Scientist: The target is an HPr family phosphocarrier protein from Candidatus Poseidoniia: MAVENLVTVTNPVGLHARPVAQIVELARSLEVVITINKGETVGHGHSTLSMLAMGVVTGDEVVVRATGKDAEIAVQEVLAVLTSREPS

The starting design is a 64-residue minibinder: SKEEEELLRFYEKQQKIQEKANKFKKIIKKKKKAAKKGEEDEEEVRKLVEKMDETLFKLAKSIN

Computed backbone of the complex, before any changes:
């Protein structure tokens, strides 16, 4: 199963350490492969380093992609992280 | 205020983790380039990348 959504990052810290850790934990706990794209820059949901290195900030548009058994749930949870109004 | 101090600590911790990630990226880039030239063991580089990634994950998780 493959799911993708375009989203504007409204999280006030962008794709920083805490949101990245949440996505990595999600990727580890579900049966899924997660990627996030900003143009040609790709972050992998299993890799904290890859996502921190993307340089995604508040206001950026990104494509969240997931494949696997839990793809739909994973995309919804990642969207929630990227649009969270709280610093955690 | 207490709230302002906690917010500043939060951003400082995030910034330090980002700086560490940037340093790791540079080290990995050099190691991967050397591995293509046969100057580094590709498997050892892969293990290093996994260890650095786990270190960053644990640091990022600890901000809570």
């Amino acid at each position: 199963m493959a799911v993708e959504n375009l989203v504007t990052v409204t999280n006030p810290v962008g794709l920083h350490a805490r949101p990245v850790a949440q996505i990595v934990e999600l990727a580890r706990s579900l049966e899924v492969v997660i990627t996030i794209n900003k143009g040609e820059t790709v972050g992998h949901g299993h890799s904290t380093l890859s996502m921190l290195a993307m340089g995604v900030v508040t206001g950026d548009e990104v494509v969240v992609r997931a494949t696997g058994k839990d793809a739909e749930i994973a995309v919804q949870e990642v969207l929630a992280v990227l649009t969270s109004r709280e610093p955690s | 205020s207490k709230e302002e101090e906690e917010l500043l600590r939060f951003y400082e911790k995030q910034q330090k983790i980002q700086e560490k990630a940037n340093k790791f990226k540079k080290i990995i880039k050099k190691k991967k380039k050397a591995a293509k030239k046969g100057e580094e063991d590709e498997e050892e580089v892969r293990k290093l990348v996994e260890k650095m990634d786990e270190t960053l994950f644990k640091l990022a998780k600890s901000i809570n």

Where do they meet?

Colleague: The binder's two helices cover the target's His16 to Arg28 and Ser47 to Ala53 stretches, and reach target Pro87. All structures and binding outcomes here are computed predictions, not measurements. Residues belong to the binder unless marked as the target's. Each variant builds on, and is compared with, the incumbent, the best design so far.

Scientist: Ile17 rests on target Ala17; Asp53 hydrogen-bonds to target Ser47 and the target's Thr48 and Leu49 backbone. Would dropping p.Ile17Phe with p.Asp53Ser mean missing a better binder?

Colleague: No, predicted binding declines sharply. No reliable complex emerges. Phenylalanine may crowd the interface, but this pair cannot separate the two mutations.

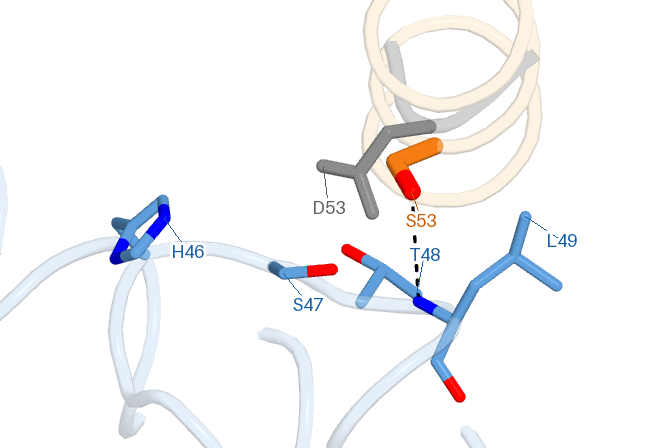
Binder p.Asp53Ser (old side chain gray, new orange) beside target Ser47, Thr48 and Leu49 (blue). Only one of the repeated predictions is pictured each time, with dashes for its possible hydrogen bonds; a bond that most other predictions lack is treated as absent in the text.

Scientist: Would p.Asp53Asn in that network, plus p.Lys16Glu off the interface, make the binder better?

Colleague: Probably not; the prediction looks worse. Asn53 keeps the hydrogen bonds but loses packing against target Thr48. That loss or either charge change could matter.

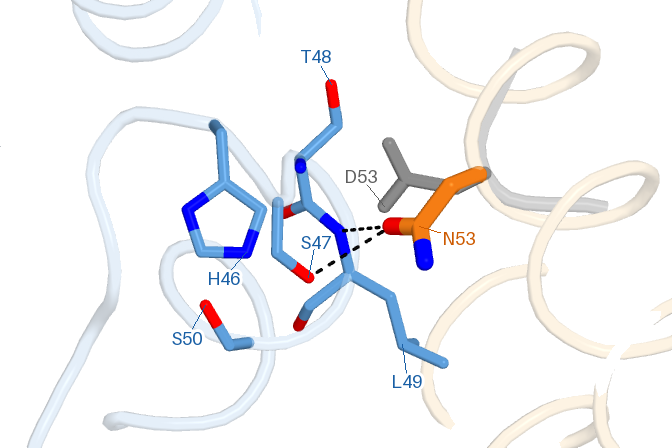
Binder p.Asp53Asn beside target Ser47, Thr48 and Leu49.

Scientist: Does p.Ile17Leu, at the target Ala17 contact, raise, lower or preserve binding alongside p.Tyr11Phe, where tyrosine has no steady partner?

Colleague: Preserves it, as modelled. Leu17 also reaches target Leu52, but Gln18 stops packing there and Phe10 leaves target Arg18, perhaps cancelling the gain.

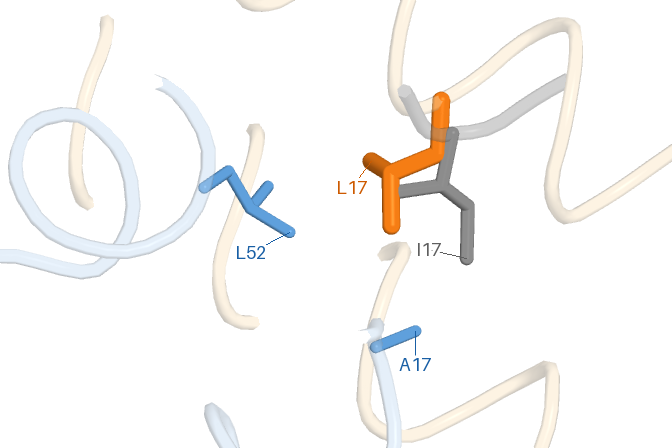
Binder p.Ile17Leu beside target Ala17 and Leu52.

Scientist: Lys25 lies against target Ala53, and Ala60 against target Ala17. Is binding better after p.Lys25Ala and p.Ala60Gly?

Colleague: Not better; it's predicted unchanged. Both smaller residues merely graze the target, while Leu56 picks up target Leu52, possibly compensating.

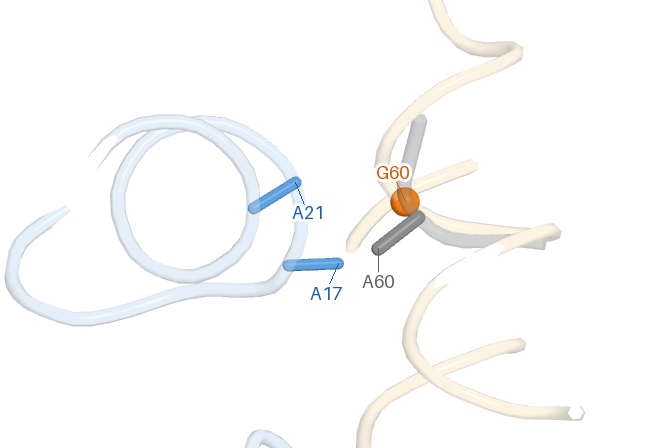
Binder p.Ala60Gly beside target Ala17 and Ala21.

Scientist: Phe57 covers target Ala21, Val24, Glu25 and Arg28. Say what p.Phe57Met does, with p.Asp53Gly in the hydrogen-bond network and p.Ala60Ile facing target Ala17.

Colleague: They greatly loosen the predicted interaction, leaving no dependable arrangement. Lost hydrogen bonds, lost aromatic packing and crowding at position 60 are all plausible causes.

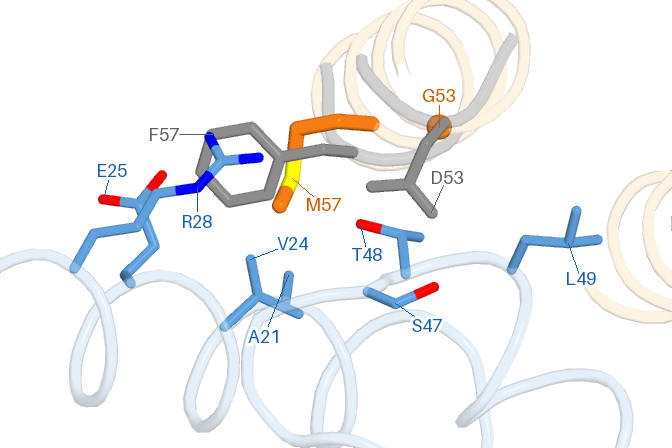
Binder p.Phe57Met and p.Asp53Gly beside target Ala21, Val24, Ser47 and Thr48.

Scientist: I'm tempted to drop p.Glu12Arg, p.Lys32Val and p.Ser62Gln, all at positions without steady target contact. Would I miss anything?

Colleague: No, expected binding is about the same. The replacements also stay clear, probably explaining the tolerance.

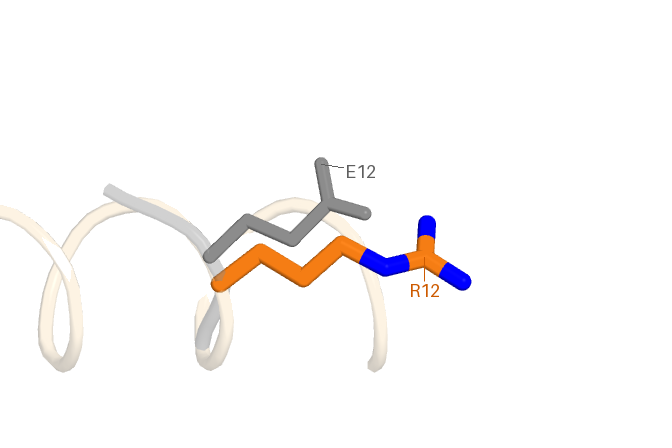
Binder p.Glu12Arg, with no target residue close enough to draw.

Scientist: Would p.Ile17Val at target Ala17, p.Asp53Ser in the network and p.Glu43Lys off the interface improve things?

Colleague: Probably not; the prediction looks unchanged. Val17 keeps its contact and Ser53 the hydrogen bonds. Serine can evidently serve here, pointing to Phe17 as the earlier problem.

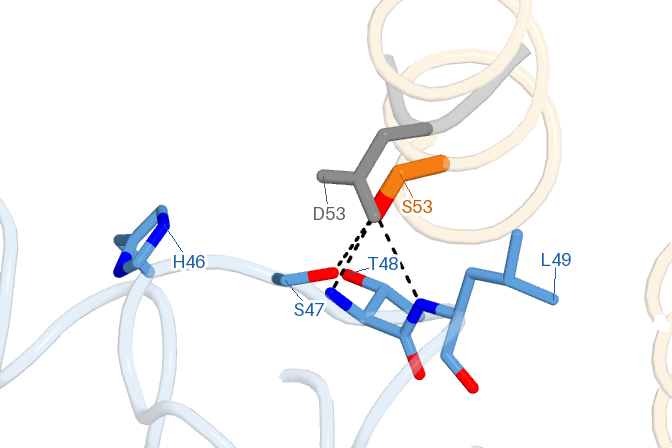
Binder p.Asp53Ser beside target Ser47, Thr48 and Leu49.

Scientist: Indicate whether p.Asp53Ser raises, lowers or preserves binding when paired with p.Lys25Ala at the target Ala53 contact.

Colleague: Preserves it, by prediction. Ser53 loses the bond to target Ser47 but still bonds to the target's Thr48 and Leu49 backbone, suggesting those bonds matter more.

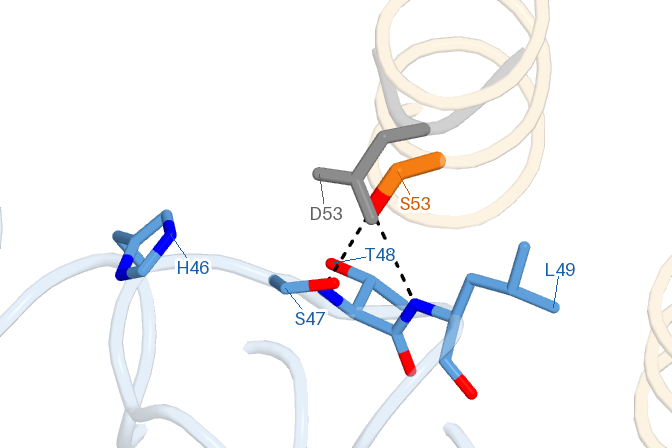
Binder p.Asp53Ser with target His46 through Leu49.

Scientist: Lys61 forms a salt bridge with target Glu25, and Ile17 touches target Ala17. Is binding better after p.Lys61Arg and p.Ile17Val?

Colleague: Better, yes, in the prediction; this becomes the incumbent. Arg61 lies against target Glu25 without the salt bridge, and Gln14 joins Val17 in packing against target Ala17. The helix may settle closer, though neither mutation is isolated.

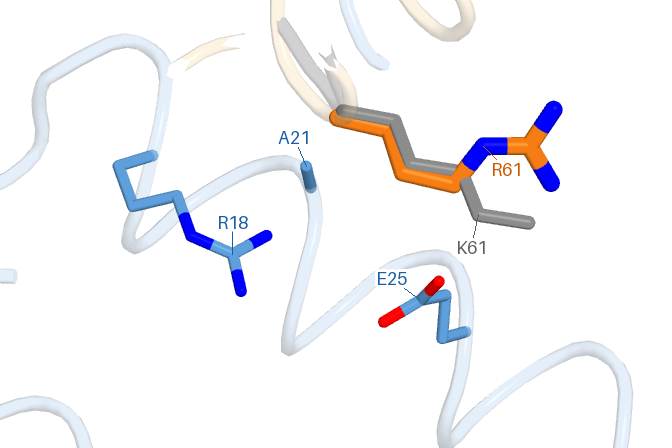
Binder p.Lys61Arg beside target Arg18, Ala21 and Glu25.

Scientist: Gln15 brushes target His16, and Ala60 sits on target Ala17. What do p.Gln15Thr and p.Ala60Tyr do to the interaction?

Colleague: They're predicted to loosen it severely, with no credible docked structure. Since the isoleucine variant also fared badly, I suspect position 60 lacks room for bulk.

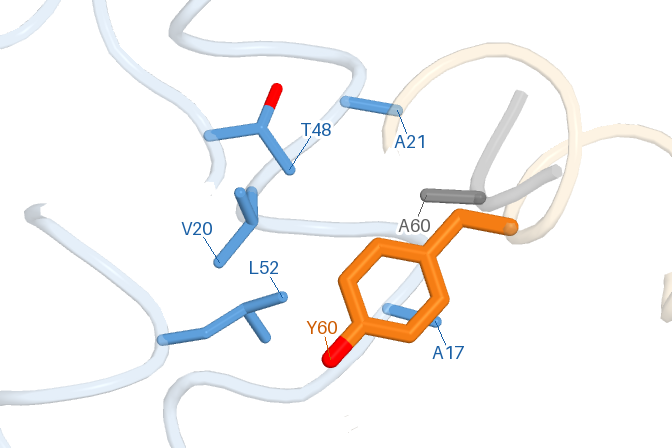
Binder p.Ala60Tyr beside target Ala17, Val20 and Ala21.

Scientist: Take p.Gln15Gly near target His16, p.Lys25Ala at target Ala53 and p.Val45Ile off the interface. Would skipping them cost me a better binder?

Colleague: No, modelled binding stays about level. Asp53 stops packing against target Thr48, and Arg61 against target Glu25, so those contacts seem dispensable here.

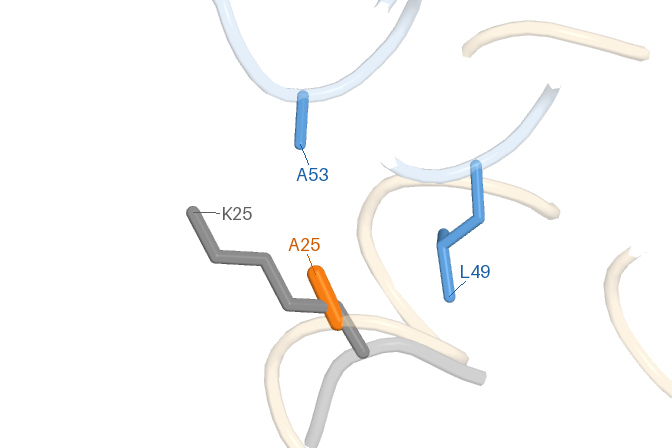
Binder p.Lys25Ala beside target Leu49 and Ala53.

Scientist: Phe10 leans on target Arg18 and Pro87; Glu6 has no steady partner. Would p.Phe10Ser with p.Glu6Arg help?

Colleague: Probably, yes; predicted binding improves, and both carry forward. Ser10 only skims target Ser88, and Arg6 stays clear. However, Leu7 now meets target Pro87, Ile63 meets target Arg18, and Gln14 hydrogen-bonds to target His16. Removing the ring may let these residues approach, though the charge change could contribute.

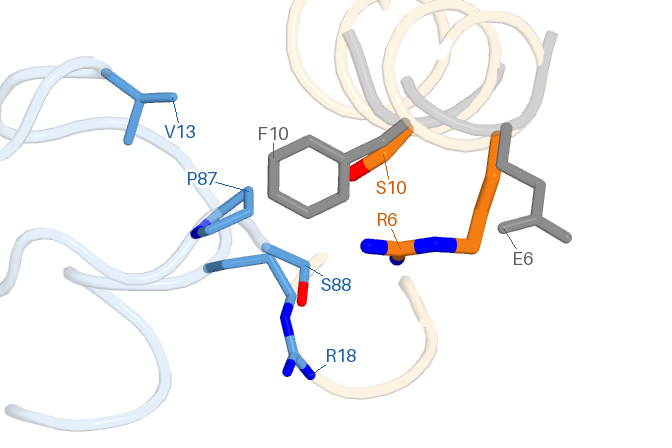
Binder p.Phe10Ser and p.Glu6Arg with target Arg18, Pro87 and Ser88.

Scientist: Gln14 now bonds to the target's His16 and its Ala17 and Arg18 backbone. Gln18 bonds to target Leu52's backbone, and Ile28 grazes target Leu49. Do p.Gln14Asn, p.Gln18Tyr and p.Ile28Tyr raise, lower or preserve binding?

Colleague: Lower it greatly, as computed. Asn14 keeps only the hydrogen bond to target Ala17, Tyr18 packs without bonding, and Tyr28 makes no steady contact. Glutamine's reach and amide group probably suit these backbone sites.

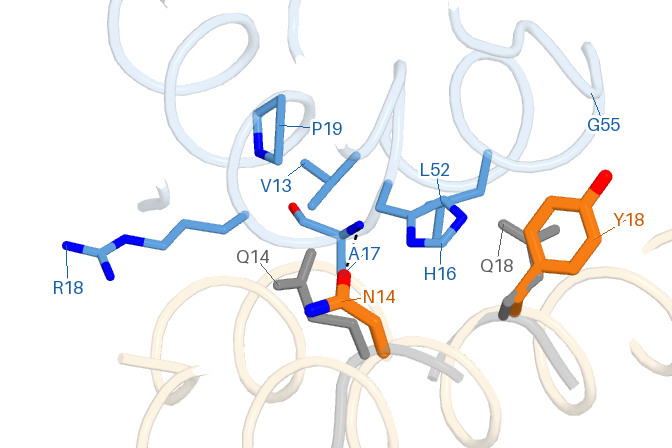
Binder p.Gln14Asn and p.Gln18Tyr beside target His16, Ala17, Arg18 and Leu52.

Scientist: Is binding better after p.Arg9Leu, off the interface, and p.Lys25Ala, at target Ala53?

Colleague: Not better; it's modelled as unchanged. Leu9 stays clear and Ala25 hardly reaches the target, again suggesting Lys25 contributes little.

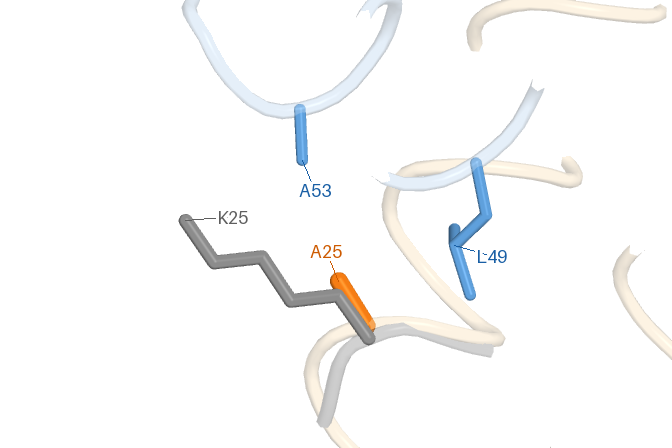
Binder p.Lys25Ala with target Leu49 and Ala53.

Scientist: Say what that same p.Lys25Ala does alongside p.Leu8Ala and p.Leu59Lys, where neither leucine steadily touches the target.

Colleague: Together they tighten the predicted interaction, and all three enter the incumbent. Ala25 grazes target Leu49 and Ala53, and the others stay clear. The contacts don't explain the gain.

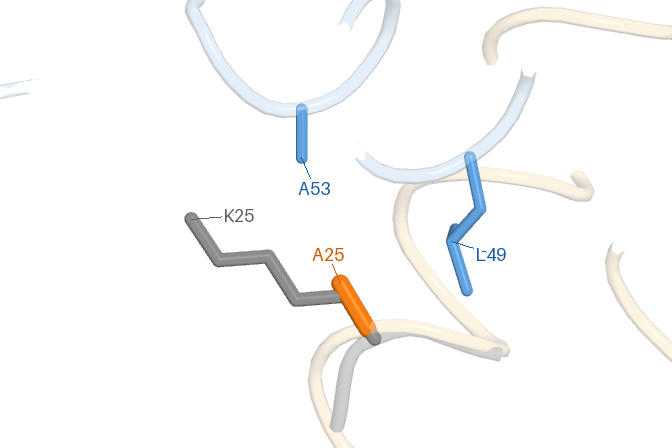
Binder p.Lys25Ala near target Leu49 and Ala53.

Scientist: Neither Glu19 nor Lys51 has a steady target contact. Would dropping p.Glu19Lys with p.Lys51Glu mean missing an improvement?

Colleague: No, predicted binding is about the same. Both reversed charges remain outside the interface, presumably too distant to matter.

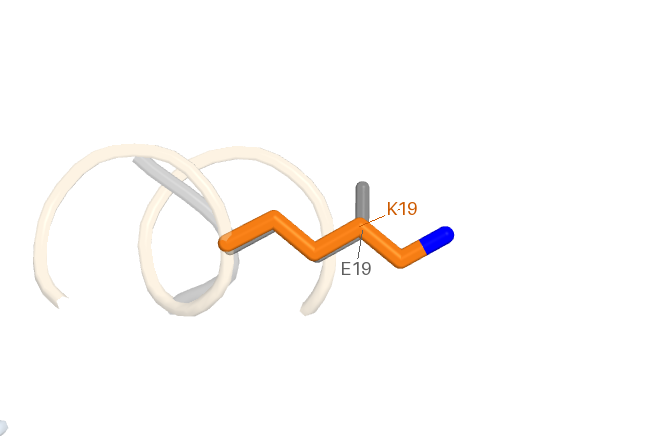
Binder p.Glu19Lys, with no target residue close enough to draw.

Scientist: Phe57 still covers the patch around target Val24, while Asn64 now just brushes target Arg18. Would p.Phe57Thr and p.Asn64Tyr make the binder better?

Colleague: Probably not; predicted binding is worse. Thr57 hydrogen-bonds to target Thr48 but abandons the patch, and Tyr64 has no steady partner. Arg61 leaves target Glu25 and sits near the like-charged target Arg28. One hydrogen bond probably cannot replace the ring's broad packing.

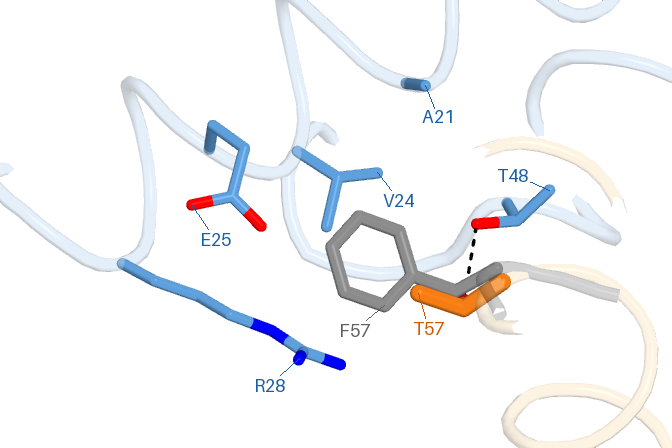
Binder p.Phe57Thr beside target Ala21, Val24, Glu25, Arg28 and Thr48.

Scientist: Which design is best overall?

Colleague: The incumbent carrying p.Glu6Arg, p.Leu8Ala, p.Phe10Ser, p.Ile17Val, p.Lys25Ala, p.Leu59Lys and p.Lys61Arg. Its modelled interface is confident, and it is predicted to bind far better than the start: SKEEERLARSYEKQQKVQEKANKFAKIIKKKKKAAKKGEEDEEEVRKLVEKMDETLFKKARSIN

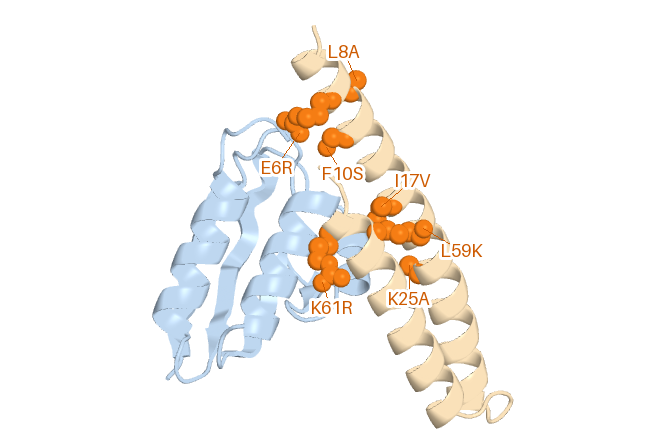
The final complex, target pale blue and binder pale orange, with side chains that differ from the start as orange spheres.

Scientist: What does this target want from a binder?

Colleague: The predictions favor polar side chains that reach its backbone: Gln14 at target Ala17 and Arg18, Gln18 at target Leu52, and aspartate or serine at position 53 for target Thr48 and Leu49. Hydrophobic packing accompanies them, with Phe57 across the target Val24 patch and Leu56 against target Thr48 and Leu49.

Facing target Ala17, they favor an aliphatic residue such as valine at 17 and a small one at 60. Ser10 and Arg61 belong to improved combinations, though neither earns sole credit, and Lys25 appears dispensable. They argue against an aromatic at 17, bulk at 60, replacing glutamines 14 and 18 together, glycine or asparagine at 53, and losing the ring at 57. Each warning rests on variants with several mutations.